Scientist: The target is the bacterial dual-action ribosomal maturation protein DarP.

Target sequence: MTDFIHGDTWDEEEGKSKSQVKREMHELQKLGEELVALSAAARAKVPLDDELKDALQLADKLGNKREALRRHIQFIGRLMRSRDLEPIEQALAILRNTNQAATRQFHKVEHWRDKLLSDNDALTEFIAAYPDVDVQQLRQLIRNAKKEQEKQQPPKYYRELFQLIKPLIITE

Starting minibinder sequence: DREEFLKEIKEYYEKAKKSGSPKGEEFVNLYEEFKRVLENFGSVDDETFSEFKMKLIIIEIRMD

Structure prediction before any mutation:
């Protein structure tokens, strides 16, 4: 194993190859992109100093200005080099897990809705899994959503069916 | 303006879908998720719209 030469050089972390530096900058740019993509509410859960907060607020103002935004994201990536990233990465990991869980629950609701509309046995399965459901209302919405689809009408009951079953499937 | 952005992004979606590239697929998947959210809720608040908008723009920028 070849180690870095000390003597009149810096410490060992200064001996990174050009490929490692470029890869690390791309990783920091991706971290900056993730922060830029957060809503204000989600971003409030990340431990950000004033310098990062100001930079992220500017990114929000740039919005549609693609070239300016691209350059500003690169700047945010460079800002990431001068601080301890562990608290930020931990907060982002929590947000990713929360988003992934929410996405899975959202897709579960969509799956149930589509199953209720396509599988005649699904109603009985749903009532068994979620016994608090208003069965009369559920049957009515399923019937109406099927008619709506057959006649290629706007998906009013399809949406209402989602809204009915969502709070039963996703409990807080 | 939401309508103007949606028209612009739909045009980009059609191009990304035809390309078949891995970056194009990322854009397509996010756009389709956004469409499903709009279908399921009818509309979204400004914060949610801005979040989808920014994510789509970031992918677009990466695609050069």
């Amino acid at each position: 194993m070849t180690d870095f030469i000390h003597g009149d050089t810096w410490d060992e972390e200064e001996g990174k190859s050009k490929s490692q530096v470029k890869r690390e900058m791309h990783e920091l740019q991706k971290l900056g992109e993730e922060l830029v993509a957060l809503s204000a509410a989600a971003r409030a859960k990340v431990p950000l100093d004033d310098e990062l907060k100001d930079a992220l607020q500017l990114a929000d103002k740039l919005g549609n200005k693609r070239e300016a935004l691209r350059r500003h994201i690169q700047f945010i990536g460079r800002l990431m080099r001068s601080r301890d990233l562990e608290p930020i990465e931990q907060a982002l990991a929590i947000l990713r897990n929360t988003n992934q869980a929410a996405t899975r629950q959202f897709h579960k609701v969509e799956h149930w809705r589509d199953k209720l509309l396509s599988d005649n046995d699904a109603l009985t399965e749903f009532i068994a899994a979620y016994p608090d459901v208003d069965v009369q209302q559920l049957r009515q919405l399923i019937r109406n959503a099927k008619k709506e689809q057959e006649k290629q009408q706007p998906p009013k009951y399809y949406r209402e069916l989602f809204q009915l079953i969502k709070p039963l499937i996703i409990t807080e | 303006d939401r309508e103007e952005f949606l028209k612009e992004i739909k045009e980009y979606y059609e191009k990304a879908k035809k390309s078949g590239s891995p970056k194009g697929e990322e854009f397509v998947n996010l756009y389709e998720e956004f469409k499903r959210v709009l279908e399921n809720f009818g509309s979204v608040d400004d914060e949610t719209f801005s979040e989808f908008k920014m994510k789509l723009i970031i992918i677009e920028i990466r695609m050069d």

All structures and binding effects here are computed predictions, with no experimental measurements behind them.

The first round makes p.Arg36Lys, p.Lys53Leu, p.Ile57Arg and p.Arg62Tyr in the binder. What do they change?

Colleague: Binder Arg36 bonds with target His107 and Glu110, while binder Lys53, Ile57 and Arg62 meet target Asn64, Arg66 and Glu33, respectively. Predicted affinity decreases, so the start remains the working design. The new Arg57 and Tyr62 form hydrogen bonds, but these probably cannot replace the lost salt bridges and the packing against target Arg66.

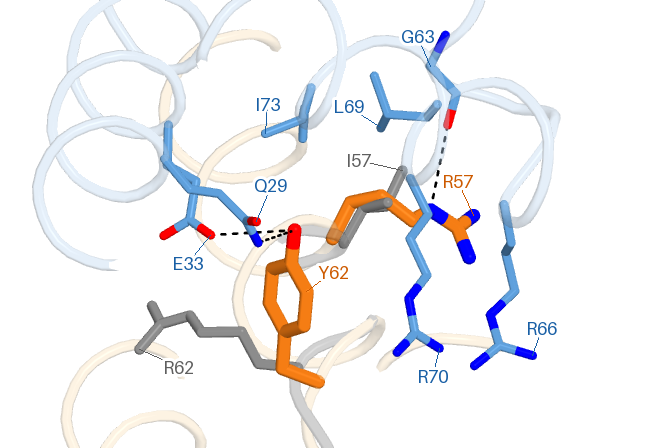
Binder p.Ile57Arg and p.Arg62Tyr near target Glu33, Gly63 and Arg66, with old side chains gray, new ones orange and target residues blue. Here and below, any dashes link polar atoms that lie close in one sampled model; the discussion ignores those that don't recur across predictions.

Scientist: What about p.Glu8Arg with p.Leu38Tyr?

Colleague: Binder Glu8 forms a salt bridge with target Arg66, and binder Leu38 has no stable partner. The pair is predicted to weaken binding. The new Arg8 puts positive charge beside target Arg66, plausibly turning attraction into repulsion, and the tyrosine only grazes target Arg159.

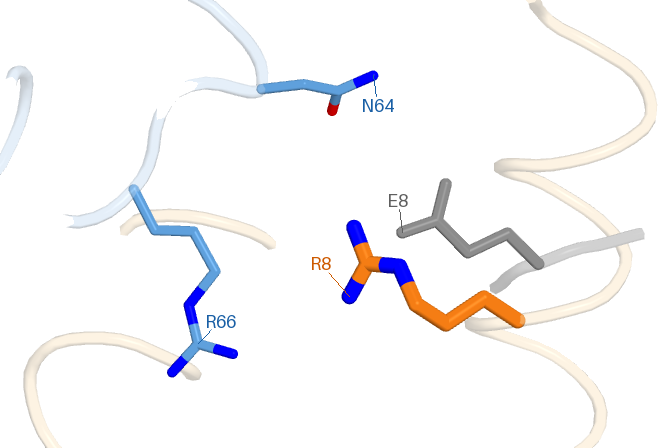
Binder p.Glu8Arg beside target Asn64 and Arg66.

Scientist: Next come p.Asn40Tyr, p.Glu47Met, p.Ile58His and p.Arg62Asn.

Colleague: In binder helix 2, Asn40 rests against target Phe106 and Phe162 and hydrogen-bonds to Glu110 and Arg113. The others, in helix 3, cover the target from Glu33 to Ala41. Predicted affinity decreases sharply. No reliable bound arrangement emerges, so contacts cannot identify a culprit.

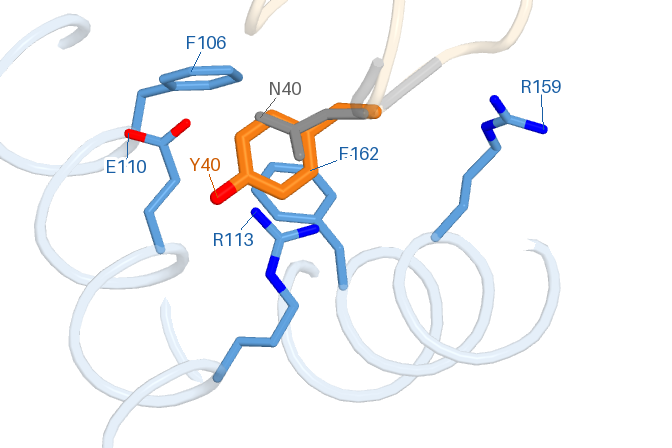
Binder p.Asn40Tyr overlaid on the earlier pose, near target Phe106, Arg113 and Phe162.

Scientist: And p.Glu33Val with p.Asn40Gly?

Colleague: The binder's own Glu33 makes no lasting contact, unlike its well-connected Asn40. This is expected to reduce affinity greatly. Valine finds no partner, and glycine keeps only the backbone hydrogen bond to target Gln163. Losing the asparagine's packing and side-chain bonds is the likely cost.

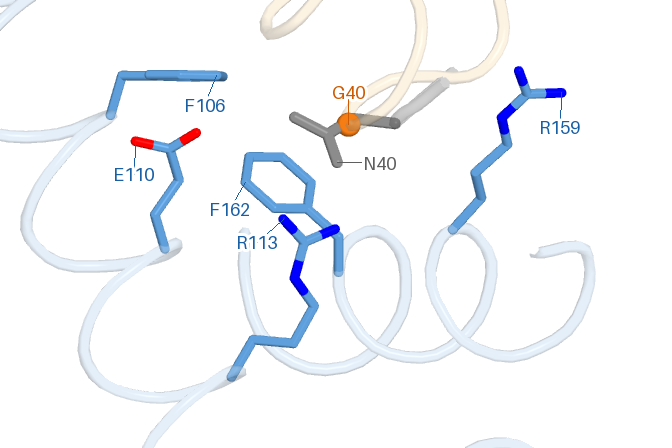
Binder p.Asn40Gly near target Phe106, Glu110, Arg113 and Phe162.

Scientist: How do p.Glu8Asp and p.Glu47Tyr fare?

Colleague: Binder Glu8 pairs with target Arg66, and binder Glu47 hydrogen-bonds to target Ser39 and the Ala41 backbone. The round is predicted to be damaging. Aspartate preserves the salt bridge, whereas tyrosine leans on target Ser39 without those hydrogen bonds. A bulky ring may suit this polar spot poorly.

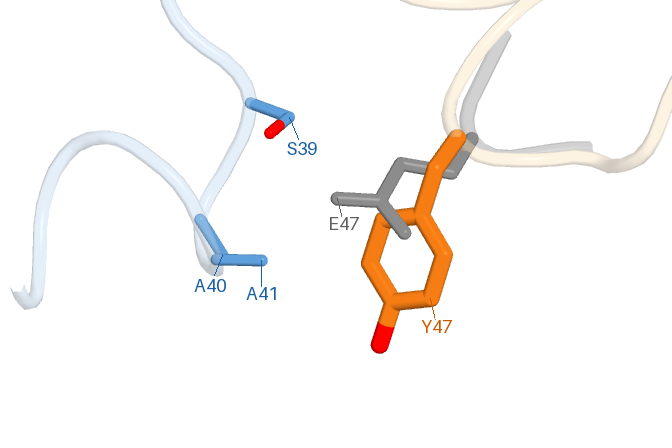
Binder p.Glu47Tyr beside target Ser39, Ala40 and Ala41.

Scientist: What happens with p.Glu33Phe and p.Phe41Asn?

Colleague: Binder Glu33 is unengaged, while binder Phe41 lies against target Phe106, Phe162, Gln163 and Lys166. The pair is expected to enhance affinity, and both mutations enter the working design. The new Phe33 sits against target Thr103 and Phe106, and the new Asn41 hydrogen-bonds to target Lys166. Binder Arg36 also settles against target Phe106 and Glu110. Relocating the ring may keep that hydrophobic surface covered while giving the lysine a polar partner, though neither mutation is tested alone.

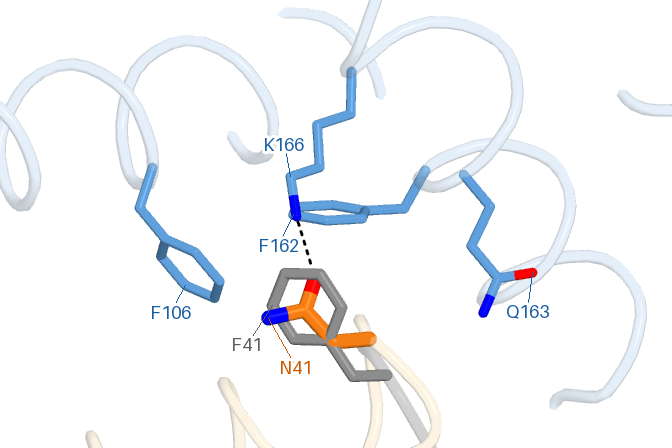
Binder p.Phe41Asn among target Phe106, Phe162, Gln163 and Lys166.

Scientist: From there, what of p.Asn40Asp and p.Asp64Leu?

Colleague: Binder Asn40 touches target Phe106, Phe162 and Arg113, and the binder's terminal Asp64 brushes target Arg70. The pair is predicted to be tolerated, without a gain, and is not kept. The new Asp40 retains the packing and forms a salt bridge with target Arg113, perhaps offset by repulsion from target Glu110. The leucine has no stable contact.

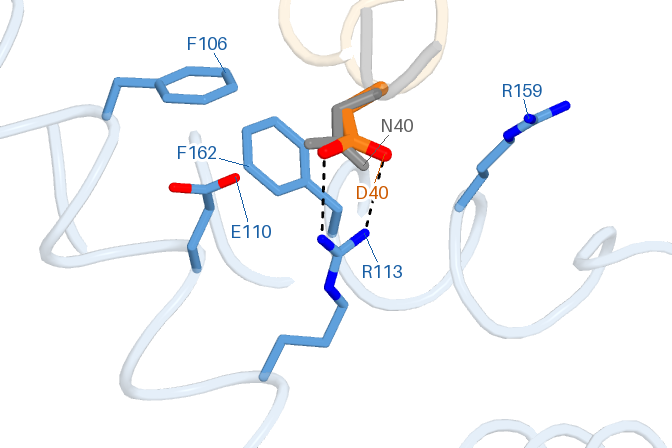
Binder p.Asn40Asp near target Phe106, Glu110 and Arg113.

Scientist: And p.Asn40Met with p.Asn41Gln?

Colleague: These asparagines hydrogen-bond to target Arg113 and Lys166, respectively. Predicted affinity is essentially unchanged, so both stay. Glutamine preserves the lysine bond, while methionine trades the arginine bond for packing against target Tyr158 and Arg159. Broader packing may compensate for the lost polar contact.

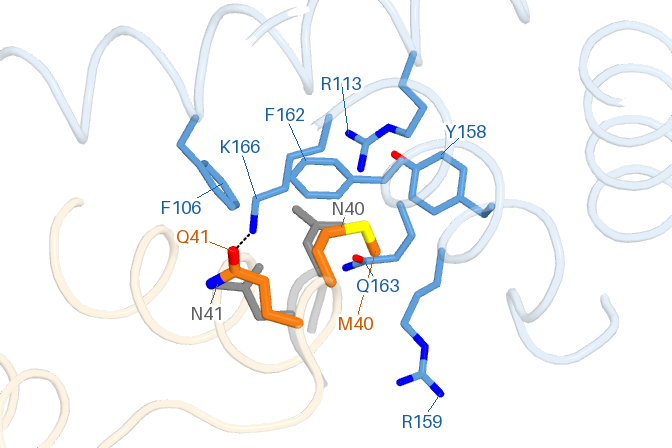
Binder p.Asn40Met and p.Asn41Gln near target Tyr158, Arg159, Phe162 and Lys166.

Scientist: Consider p.Phe33Lys, p.Met54Phe, p.Ile58Tyr and p.Asp64His.

Colleague: Binder Phe33 covers target Thr103 and Phe106, binder Met54 and Ile58 share target Val36 and Ala37, and binder Asp64 is peripheral. The set is predicted to be severely damaging, and the binder cannot be placed with confidence. Removing one hydrophobic contact while crowding another could explain it.

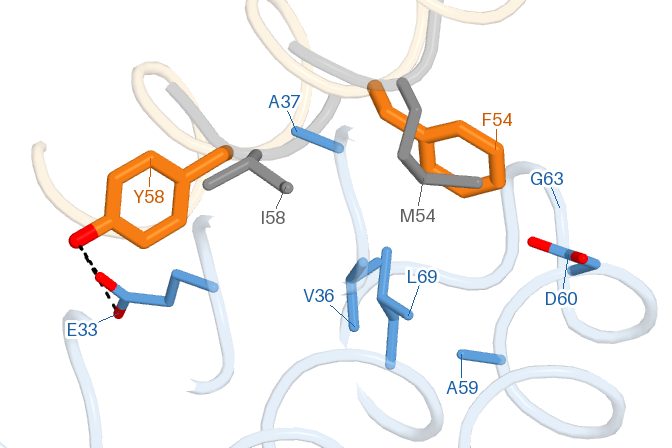
Binder p.Met54Phe and p.Ile58Tyr near target Glu33, Val36, Ala37 and Leu69.

Scientist: What about p.Asp1Ser, p.Glu47Asp, p.Arg62Lys and p.Asp64Gln?

Colleague: Binder Glu47 now simply rests on target Ser39, binder Arg62 pairs with target Glu33, and the chain ends make little or no contact. The combination is predicted to be advantageous, and all four join the working design. The new Asp47 keeps the serine contact, and Lys62 adds packing to its salt bridge. Shorter side chains of the same charge may fit better, but the contacts change little and no single mutation can take credit.

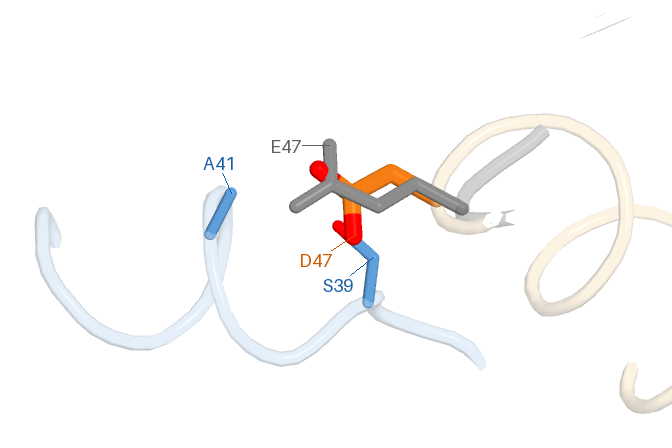
Binder p.Glu47Asp beside target Ser39 and Ala41.

Scientist: Then p.Lys53Asp with p.Ile58Tyr?

Colleague: Binder Lys53 skims target Asn64, while binder Ile58 nestles against target Glu33, Val36 and Ala37. Predicted affinity decreases steeply, leaving no trustworthy complex to inspect. As in earlier rounds, a ring at position 58 may be too large against that helix, although the charge reversal could also matter.

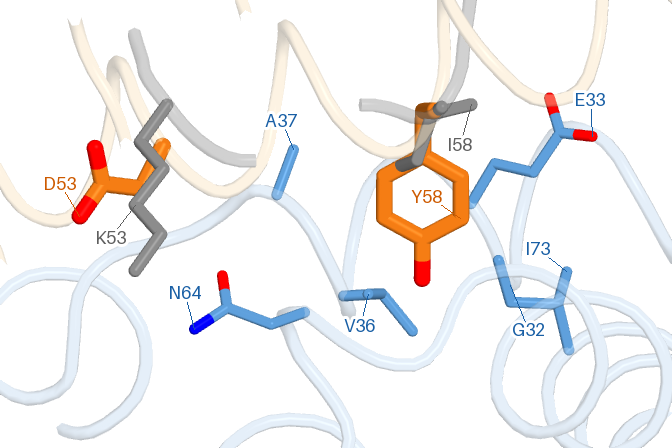
Binder p.Ile58Tyr and p.Lys53Asp overlaid on the earlier pose, near target Val36, Ala37 and Asn64.

Scientist: How about p.Arg36Gln, p.Glu51Gln, p.Ile57Val and p.Glu60Pro?

Colleague: Binder Arg36 pairs with target Glu110, binder Glu51 hydrogen-bonds to target Ser39, and binder Ile57 and Glu60 meet target Arg66. This is predicted to weaken binding greatly, and the bound geometry is uncertain. Proline may disrupt helix 3, compounding the removal of charged partners.

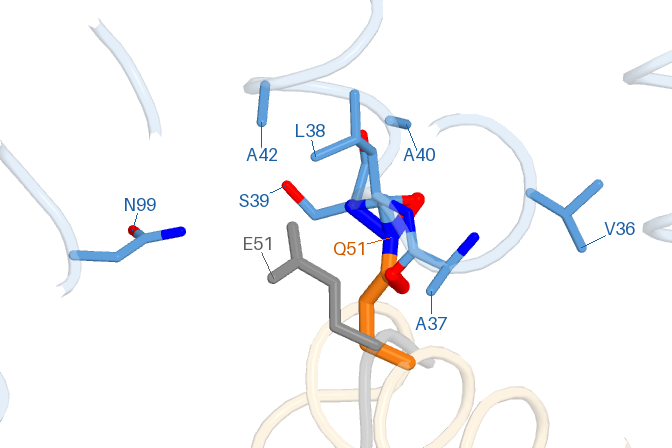
Binder p.Glu51Gln near target Leu38 and Ser39.

Scientist: What if p.Asn40Met comes with p.Ile61Glu?

Colleague: Binder Asn40 still meets target Phe106, Phe162 and Arg113, and binder Ile61 lies against target Arg66, Leu69 and Arg70. The pair is expected to reduce affinity. Methionine packs much as before. Glutamate gains a salt bridge to target Arg70 but loses Leu69, and neighboring packing loosens. Since methionine appears tolerable in the earlier pairing, losing the hydrophobic isoleucine is the likelier cause.

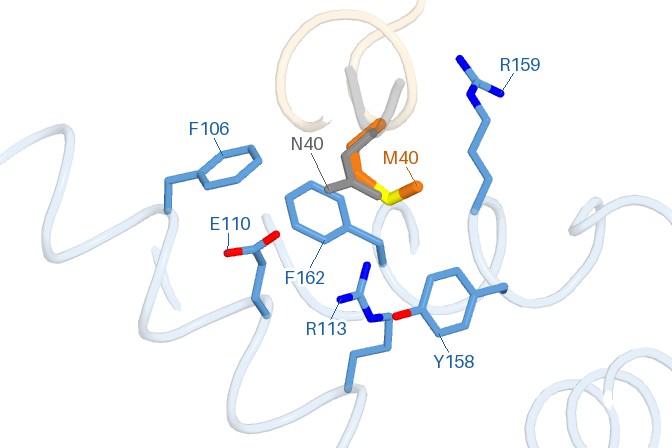
Binder p.Asn40Met near target Phe106, Tyr158, Arg159 and Phe162.

Scientist: And p.Glu39Asp with p.Ile57His?

Colleague: Binder Glu39 hardly reaches target Arg159, while binder Ile57 rests along target Arg66. Predicted affinity decreases. The aspartate remains marginal, and histidine contacts target Gly63 instead of Arg66. Isoleucine probably suits the arginine's nonpolar stem better.

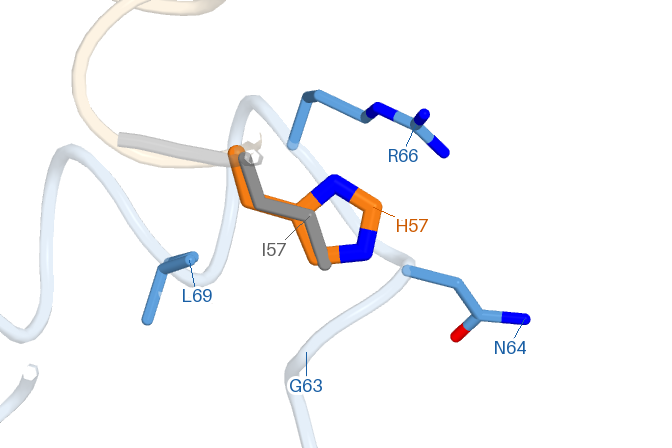
Binder p.Ile57His near target Gly63 and Arg66.

Scientist: Next are p.Phe33Leu, p.Asp47Leu, p.Ile58Val and p.Ile61Ala.

Colleague: Binder Phe33 covers target Thr103, Phe106 and His107, binder Asp47 touches target Ser39, and the isoleucines pack around target Val36 and Leu69. The round is predicted to be highly damaging. No dependable pose results, but shrinking several hydrophobic side chains together could leave gaps.

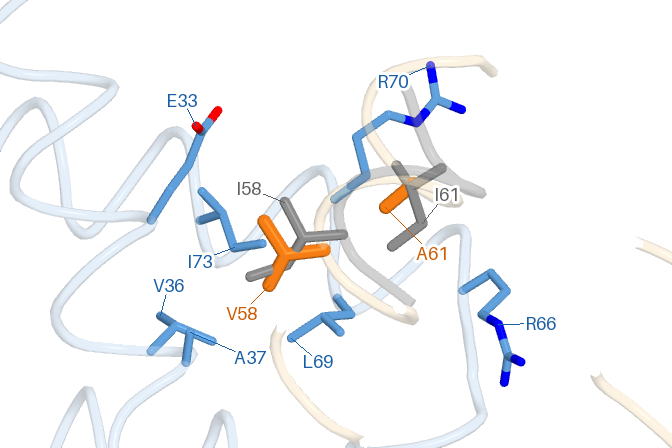
Binder p.Ile58Val and p.Ile61Ala near target Val36, Ala37, Leu69 and Arg70.

Scientist: What does p.Asp47Leu do alongside p.Lys62Tyr?

Colleague: Binder Asp47 sits on target Ser39, and binder Lys62 pairs with target Glu33. These mutations are expected to reduce affinity substantially. Leucine makes only glancing contact, and binder Glu51 loses part of its hold on the target's Ser39 loop. Tyrosine hydrogen-bonds to target Gln29 and packs against Glu33 and Arg70, but the salt bridge is gone. Both sites may contribute.

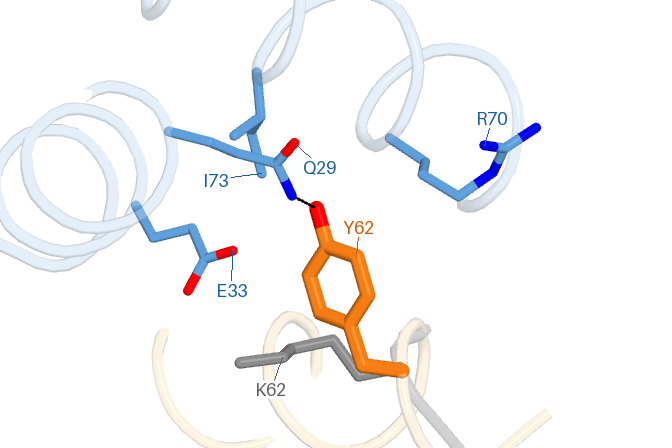
Binder p.Lys62Tyr near target Gln29, Glu33 and Arg70.

Scientist: And p.Asp47Asn with p.Glu60Tyr?

Colleague: Binder Asp47 contacts target Ser39, and binder Glu60 forms a salt bridge with target Arg66. The pair is predicted to be tolerated, with little change, and is not adopted. Asparagine keeps the serine contact. The new Tyr60 disengages, but binder Tyr12 gains a hydrogen bond to target Arg66, possibly compensating.

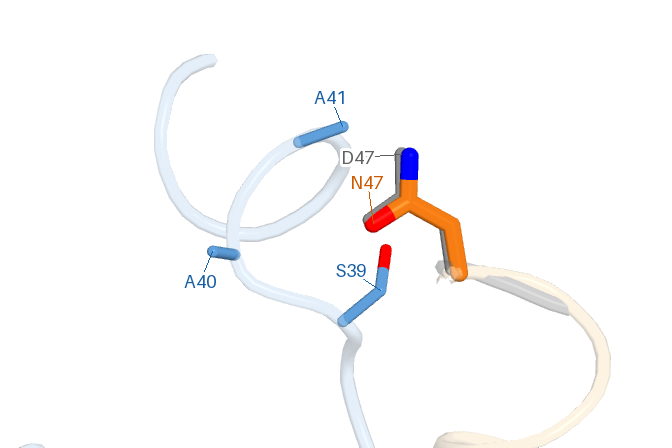
Binder p.Asp47Asn beside target Ser39, Ala40 and Ala41.

Scientist: What of p.Glu39Gln, p.Asn41Ser, p.Asp47Met and p.Glu60Lys?

Colleague: In order, the old residues graze target Arg159, bond to Lys166, touch Ser39 and pair with Arg66. Predicted affinity decreases sharply, with no convincing placement of the binder. Lysine may repel target Arg66 and serine may fall short of target Lys166, but the effects cannot be separated.

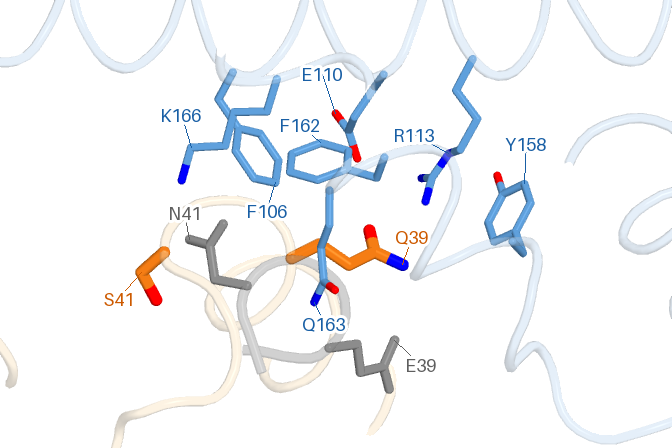
Binder p.Asn41Ser and p.Glu39Gln overlaid on the earlier pose, near target Phe162, Gln163 and Lys166.

Scientist: Which design comes out best overall?

Colleague: The one carrying p.Glu33Phe and p.Phe41Asn, followed by p.Asp1Ser, p.Glu47Asp, p.Arg62Lys and p.Asp64Gln. Together they are predicted to strengthen binding greatly over the start, with a confidently modelled interface.

Final sequence: SREEFLKEIKEYYEKAKKSGSPKGEEFVNLYEFFKRVLENNGSVDDDTFSEFKMKLIIIEIKMQ

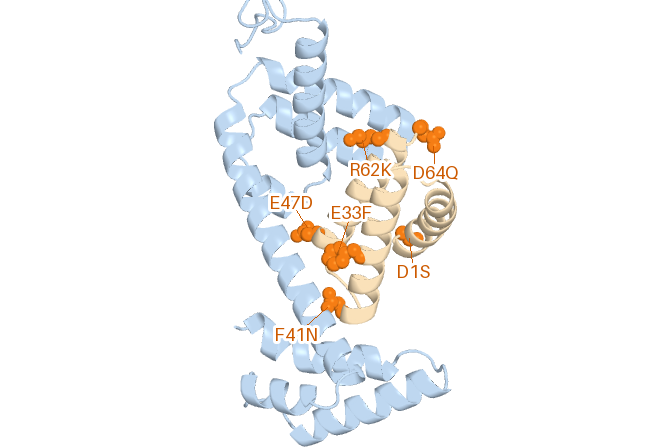
The final complex, with the target pale blue, the binder pale orange and side chains differing from the start as orange spheres.

Scientist: So what does DarP want from a binder?

Colleague: On binder helix 2, the predictions favor an aromatic ring at 33 against target Phe106, together with an amide at 41 for target Lys166, and arginine at 36 for target Glu110. Position 40 needs a side chain reaching target Phe106 and Phe162, and asparagine, aspartate and methionine all appear acceptable.

On helix 3, they favor Met54 and isoleucines at 57, 58 and 61, covering target Val36, Ala37, Arg66 and Leu69. Around that core, they favor a short polar residue at 47 and glutamate at 51 by target Ser39, a positive charge at 62 for target Glu33, and acids at 8 and 60 for target Arg66, although the acid at 60 seems replaceable.

They disfavor positive charge near target Arg66, glycine at binder position 40, large nonpolar residues at 47, proline within helix 3, and enlarging, trimming or charging the core isoleucines. Because the mutations come in groups, each single-position preference remains an inference.